Q: The target is the bacterial addiction module toxin RelE: MKLEFSKNALKNLQKIPFSEHVKIQKKLDDLMTDPFLGKKLQGEFENLRSLKAWPYRILYTIEDNIILIYKISHRQGVYKS

The starting nanobody, numbered sequentially, is: DVQLVESGGGSVQAGGSLRLSCAASGKLSDNTAYGWFRQAPGKEREGVAAGAGLFGGKYYADSVKGRFTVSLDNAENTVYLQMNSLKPEDTALYYCAAGRLRYLYVLGPENYDYWGQGTQVTVSS

Predicted complex (target, then binder):
């Protein structure tokens, strides 16, 4: 599987302290081993999956051989500290 | 394949400024890690400043934060390193690097498939 980031996901990472990226990286490594690890979301976002990387959440899709990271956000929406 | 050619190195007195340039032969994409590494005599090569894709964040070694700025001019396909308030300990051979973003720690070498030849920066007291 090949990992790719959307423009939005890259902008999200910019707002997350660099020291916190290791928490996200651990879950990205897990996705490379098991792309279906995240919970499939219902409704209008077909193929969108959610994976917790506490305190962050990774939204992603799987197409062909690509894991596309769509969004990475803090559960409480706070990136100021 | 991407070829990287550095320029802008030289000698400067402490407190001075230099701007390094790195021309890339191929297009750098939204998922390209790009940045600068340096190696001083007797030391291991270290990541200095890097960007995580065209629209992503920019990251710096603690030793250069607030003094160095990395940037990418996508129209000119050129990576820059602006170095201000230079210190003698910044003396090193500076390398430009680029590769597909796979690892969020962009100051490590694992993302970088392409490397330039290096340009010397010498800071005298």

A: All structures and binding outcomes here come from computational prediction, not from laboratory measurement.

Q: The first round is Tyr103→Ser/Tyr105→Arg in the binder's CDR3. Tyr103 grazes target Gln25, and Tyr105 rests on target Phe18. I only have budget for improvements. Does this qualify?

A: It qualifies; predicted binding goes up, and this becomes the parent. Ser103 brushes target Phe5 and Gln25, while Arg105 lies against Gln25 and forms a salt bridge with Asp29. Binder Asp30 also pairs with target Lys7, and binder Tyr59 hydrogen-bonds to target His21. Charge pairing plausibly helps, though this round cannot separate the edits.

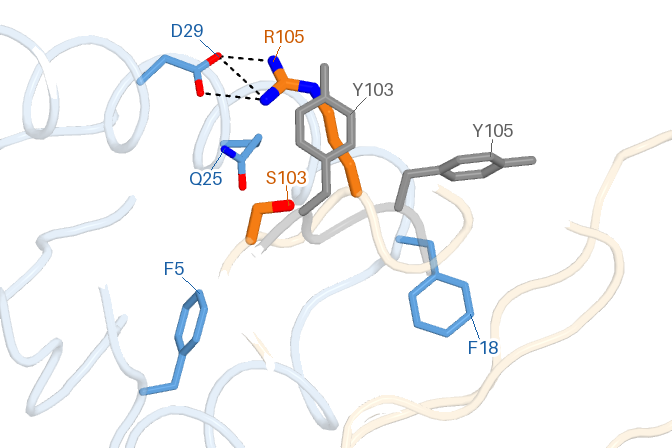
Tyr103→Ser/Tyr105→Arg near target Phe5, Phe18, Gln25 and Asp29, with old side chains gray, new ones orange and target residues blue. Here and below, any dashes link polar atoms that lie close in one sampled model; the text goes by what most predictions agree on, which may be fewer bonds.

Q: Arg105→Tyr restores the original residue at that contact with target Gln25 and Asp29. Does it raise, lower or preserve binding?

A: It lowers predicted binding sharply. Tyrosine still meets Gln25, but the Asp29 bridge disappears, as does one between binder Arg100 and target Glu4. This isolates Arg105 and suggests its positive charge matters.

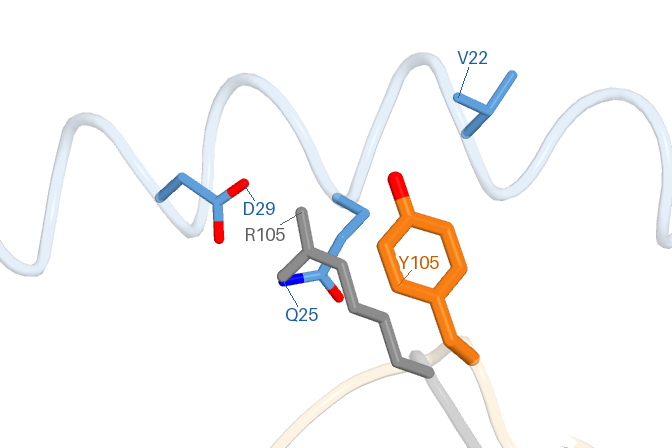
Arg105→Tyr beside target Gln25 and Asp29.

Q: Binder Leu101 sits on target Phe5. Leu104 nestles among target Phe5, Leu13, His21, Ile24, Gln25 and Leu28, its backbone hydrogen-bonded to Gln25. Leu101→Phe/Leu104→Arg would impair recognition. True?

A: True, severely: the prediction finds no reliable pose. Burying a charge in that largely hydrophobic pocket is probably costly, but either edit could be responsible.

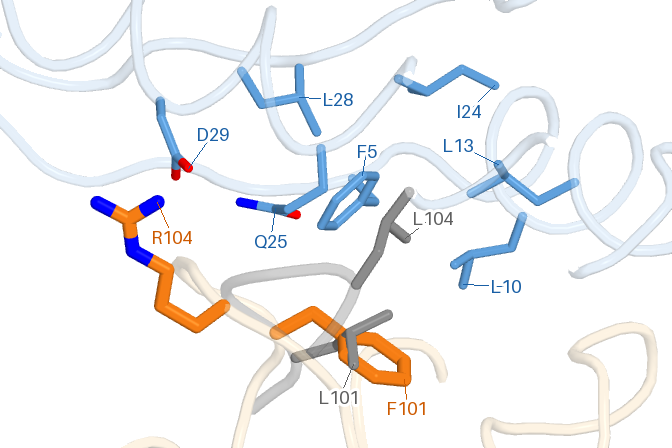
Leu101→Phe/Leu104→Arg overlaid on the parent's pose, near target Phe5, Leu13, Ile24 and Leu28.

Q: Suppose someone swaps in Phe55→Thr/Arg105→Asn. Phe55, in CDR2, leans on target Lys7 and Lys11, and Arg105 pairs with Asp29. Is that an upgrade?

A: No, a predicted downgrade. Thr55 only skims target Lys7, Lys11 and Gln14, and Asn105 makes no lasting contact. Lost packing and the lost salt bridge may both contribute.

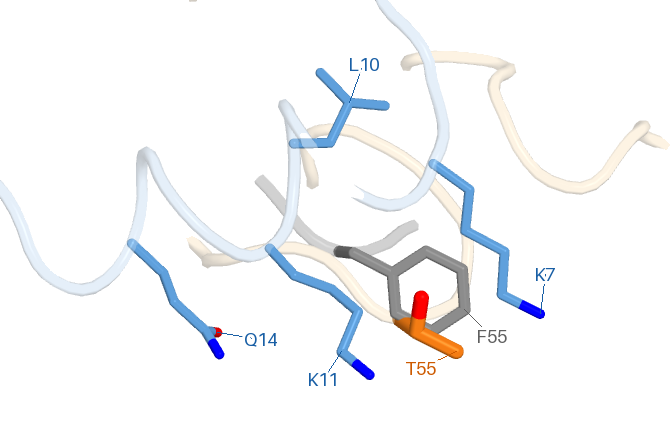
Phe55→Thr near target Lys7, Leu10, Lys11 and Gln14.

Q: Lys58→Tyr changes a CDR2 residue that just reaches target Phe18. Does it earn a place in my budget?

A: It doesn't; predicted binding is about flat, so the parent stays. Tyrosine also only grazes Phe18, suggesting this position is peripheral.

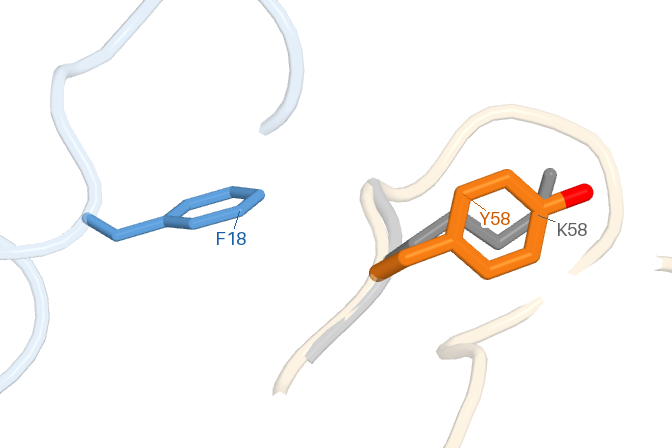
Lys58→Tyr beside target Phe18.

Q: In Gly57→Glu/Leu104→Phe, the CDR2 glycine has no stable target contact, while the leucine fills the pocket. Is binding raised, lowered or preserved?

A: Greatly lowered in the prediction, with no dependable pose. Glutamate could restrict the loop, or phenylalanine could disturb the pocket.

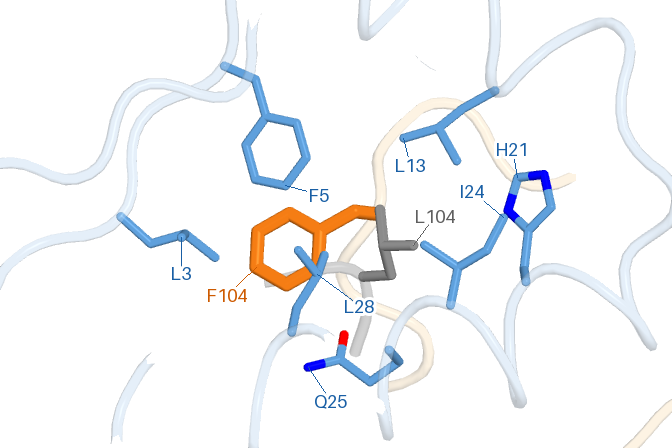
Leu104→Phe among target Phe5, Leu13, His21, Ile24 and Leu28.

Q: Now Leu104→Phe comes alone, in the same pocket. Is it true that recognition would suffer?

A: True, predicted recognition suffers badly, again without a trustworthy pose. This edit is enough to do the damage, so the pocket seems to select for shape as well as hydrophobicity.

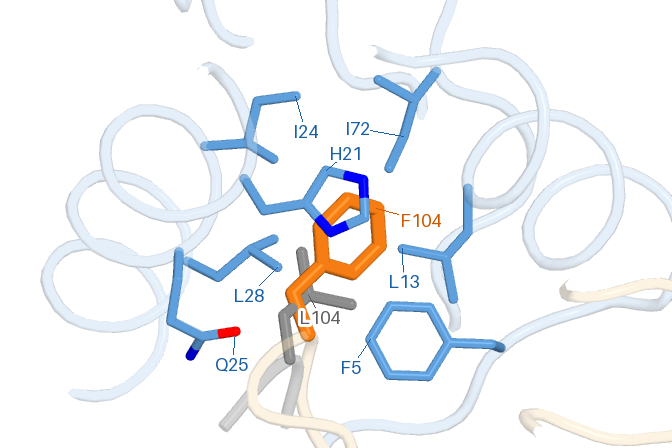
Leu104→Phe surrounded by target Phe5, Leu13, Ile24, Gln25 and Leu28.

Q: Binder Arg102 lightly touches Leu3 and Phe5 on the target's strand. Would Arg102→Phe be an upgrade?

A: No, a large predicted downgrade, leaving the pose uncertain. Such faint contacts don't explain it; arginine may support the shape of CDR3.

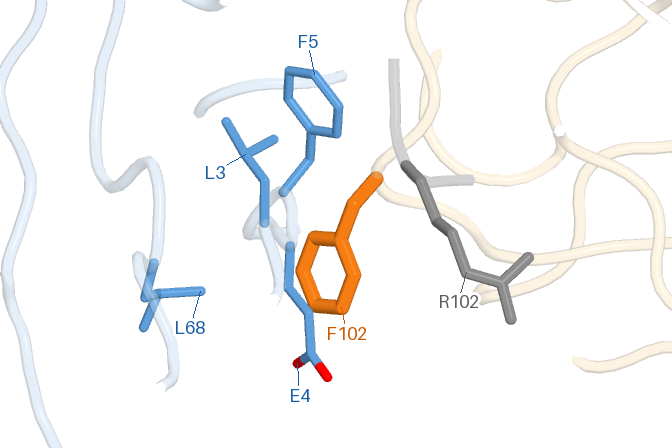
Arg102→Phe overlaid on the parent's pose, near target Leu3, Glu4 and Phe5.

Q: Ala52, in CDR2, brushes target Leu10, and Leu101 covers target Phe5. Does Ala52→Val/Leu101→Asp qualify as an improvement?

A: It doesn't; predicted binding falls steeply and no convincing pose emerges. Aspartate would put a negative charge against Phe5 and near target Glu4, though crowding by valine is also possible.

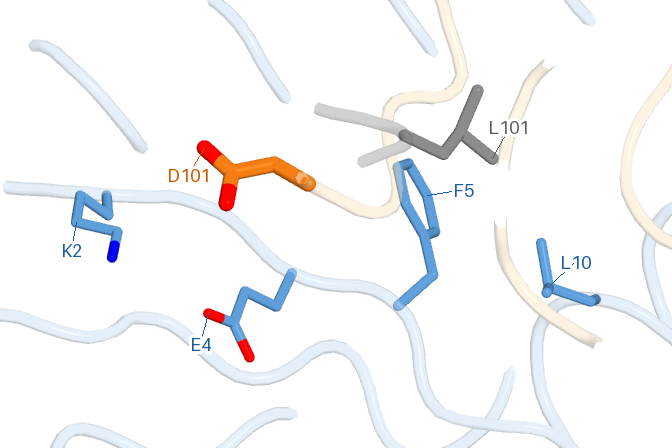
Leu101→Asp overlaid on the parent's pose, near target Lys2, Glu4, Phe5 and Leu10.

Q: Binder Ser103 makes only glancing contact with target Phe5 and Gln25. Does Ser103→Ile raise, lower or preserve binding?

A: It lowers predicted binding greatly, and the binder cannot be placed reliably. Branching close to the backbone may distort the loop next to Leu104.

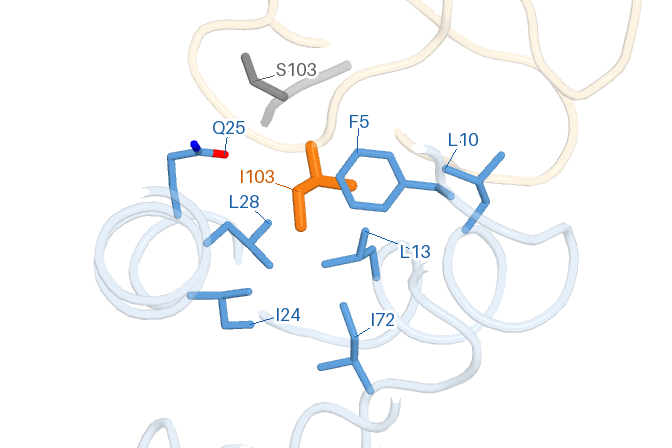
Ser103→Ile overlaid on the parent's pose, near target Phe5, Ile24, Gln25 and Leu28.

Q: Ser103→Gly removes that lightly touching side chain altogether. It would impair recognition: true?

A: True, predicted recognition is strongly impaired. Glycine still skims target Leu3, Phe5 and Gln25, so contacts offer little explanation. The loop may become too flexible.

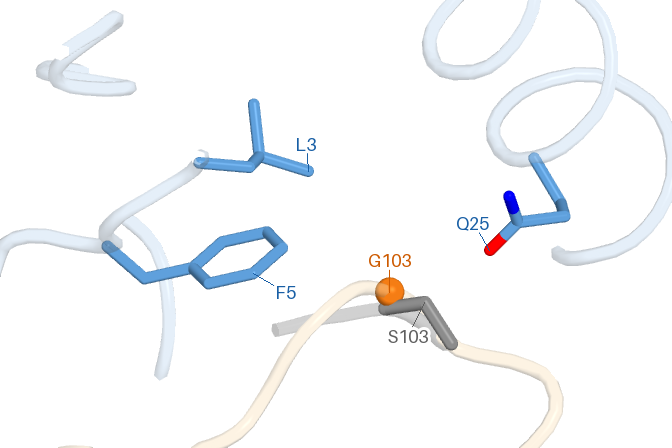
Ser103→Gly near target Leu3, Phe5 and Gln25.

Q: Suppose Phe55→Tyr adds a hydroxyl to the binder ring lying on target Lys7 and Lys11. An upgrade?

A: No, more of a wash in the prediction, and the parent stays. Tyrosine keeps both lysines and adds target Leu10, but binder Asp30 loses its bridge to Lys7. The changes may cancel.

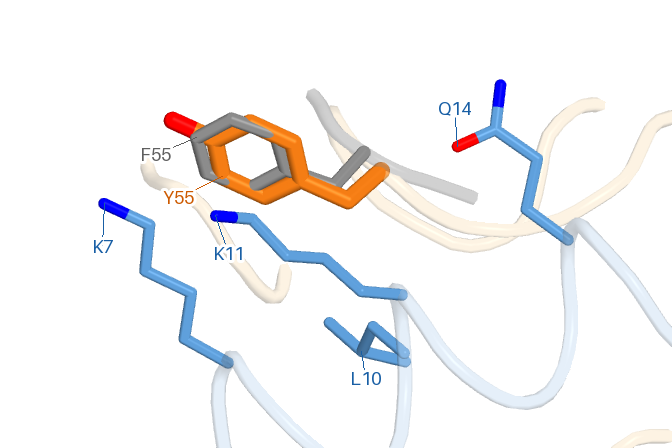
Phe55→Tyr near target Lys7, Leu10, Lys11 and Gln14.

Q: Ala33→Leu enlarges a CDR1 residue with no regular target contact. Does it merit my budget?

A: It doesn't; predicted binding goes down. Leucine makes no lasting contact either, while binder Phe55 leaves the target lysines and Tyr59 loses its hydrogen bond to target His21. The extra bulk probably displaces CDR2.

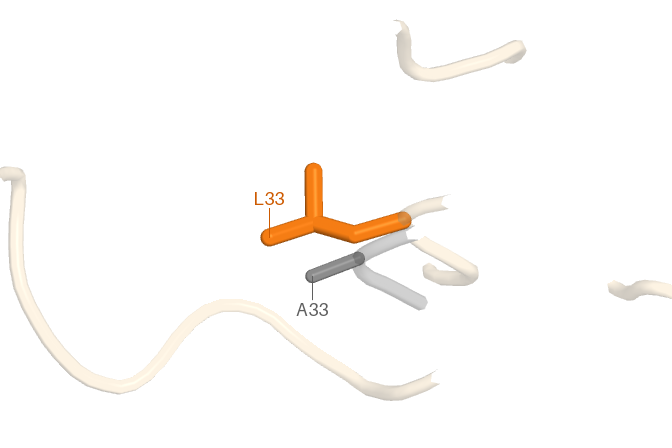
Ala33→Leu, with no target residue close enough to draw.

Q: Leu104→Gln puts a polar side chain of similar size into the pocket by target Ile24 and Leu28. Is binding raised, lowered or preserved?

A: Lowered drastically in the prediction, with no credible pose. A buried amide likely gives up water without finding enough hydrogen-bond partners.

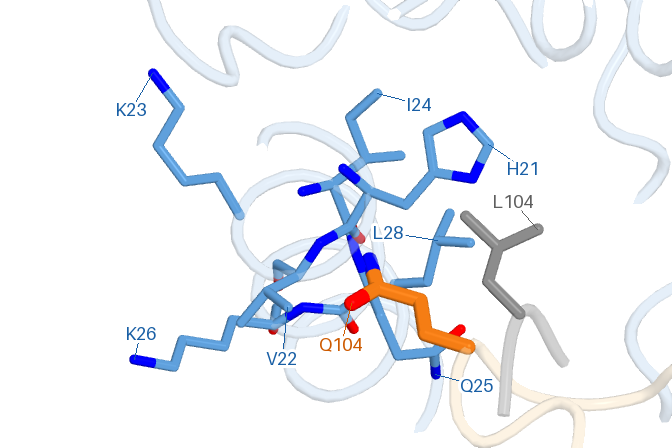
Leu104→Gln overlaid on the parent's pose, near target His21, Ile24, Gln25 and Leu28.

Q: Binder Tyr59 rests on target Phe18 and hydrogen-bonds to His21, while Ser103 grazes target Phe5 and Gln25. Tyr59→Trp/Ser103→Asp would impair recognition. True?

A: True, and by a wide predicted margin. Yet Trp59 lies against both Phe18 and His21 and keeps the hydrogen bond, and Asp103 presses on Gln25. The contacts don't account for the drop. Position 103's earlier sensitivity casts suspicion on aspartate, without clearing tryptophan.

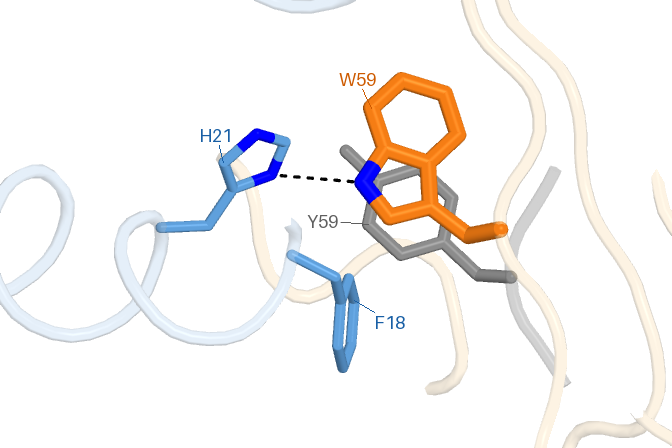
Tyr59→Trp beside target Phe18 and His21.

Q: Suppose Phe55→Ile replaces the binder ring on target Lys7 and Lys11 with a branched aliphatic side chain. Is that an upgrade?

A: Yes, a predicted upgrade, and it becomes the parent. Ile55 settles on target Leu10 and Leu13, and binder Leu54 joins it on Leu10, although Tyr59 loses its hydrogen bond to target His21. Isoleucine seems to fit this hydrophobic helix face better than either aromatic ring.

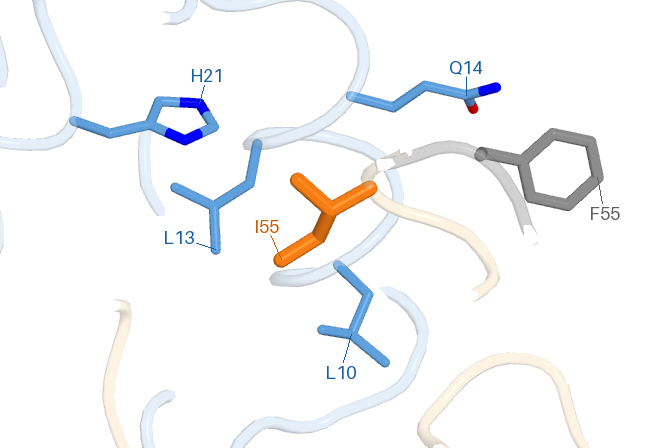
Phe55→Ile, with the earlier binder overlaid on the new pose, near target Leu10, Leu13, Gln14 and His21.

Q: Val106, in CDR3, has no consistent target contact. Does Val106→Tyr qualify for the budget?

A: It qualifies; predicted binding rises, making this the parent. Tyr106 lies against target Phe18 and hydrogen-bonds to His21, and binder Leu54 gains target Lys7. The longer side chain apparently spans a gap, offering a ring to one partner and a hydroxyl to the other.

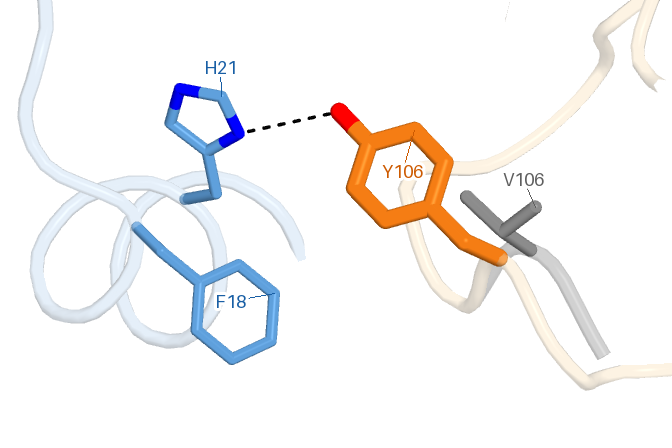
Val106→Tyr beside target Phe18 and His21.

Q: Leu101→Val/Leu104→Phe shrinks the binder residue on target Phe5 and enlarges the one in the pocket. Does it raise, lower or preserve binding?

A: It lowers predicted binding substantially. Both positions keep their partners, so phenylalanine can enter the pocket here. However, binder Tyr106 loses target Phe18 and His21, and Leu54 loses Lys7. The ring may shift the binder, though valine's share is unknown.

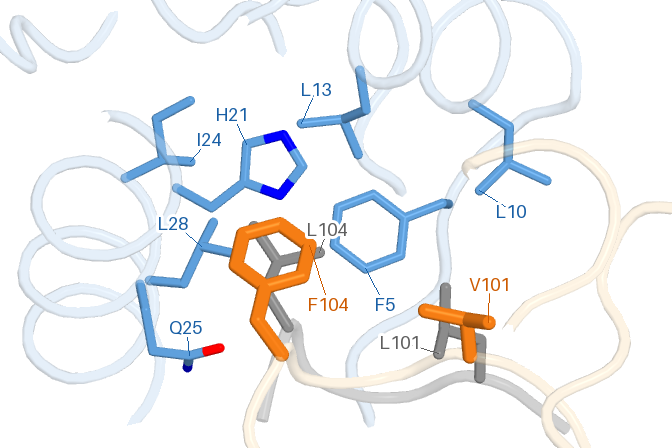
Leu101→Val/Leu104→Phe among target Phe5, Leu13, His21, Ile24 and Leu28.

Q: Which design is best overall?

A: The one carrying Phe55→Ile/Tyr103→Ser/Tyr105→Arg/Val106→Tyr. It is predicted to bind far better than the start, with a confidently modelled interface.

Its sequence is: DVQLVESGGGSVQAGGSLRLSCAASGKLSDNTAYGWFRQAPGKEREGVAAGAGLIGGKYYADSVKGRFTVSLDNAENTVYLQMNSLKPEDTALYYCAAGRLRSLRYLGPENYDYWGQGTQVTVSS

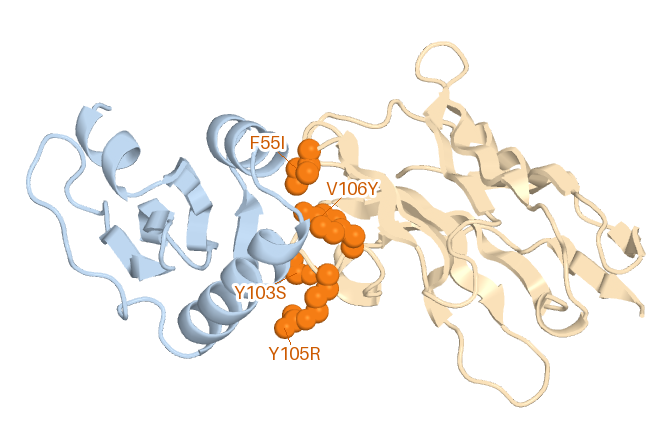
The whole final complex, with the target pale blue, the binder pale orange and side chains that differ from the start as orange spheres.

Q: What does this target want from a binder?

A: The predictions favor a hydrophobic center: binder Leu104 in the pocket between the target's strand and helices, Leu101 on target Phe5, and aliphatic Leu54 and Ile55 on the helix bearing target Leu10. They favor aromatics against target Phe18, supplied by binder Tyr59 and Tyr106, the latter also hydrogen-bonding to His21. Around this center, binder Arg105, Arg100 and Asp30 pair with target Asp29, Glu4 and Lys7, respectively; of these, only Arg105 is tested by an edit.

They disfavor aromatic or polar replacements for binder Leu104, losing the charge at 105, and extra bulk at 33. They also favor keeping Arg102 and Ser103, which hardly touch the target but may hold CDR3 in shape.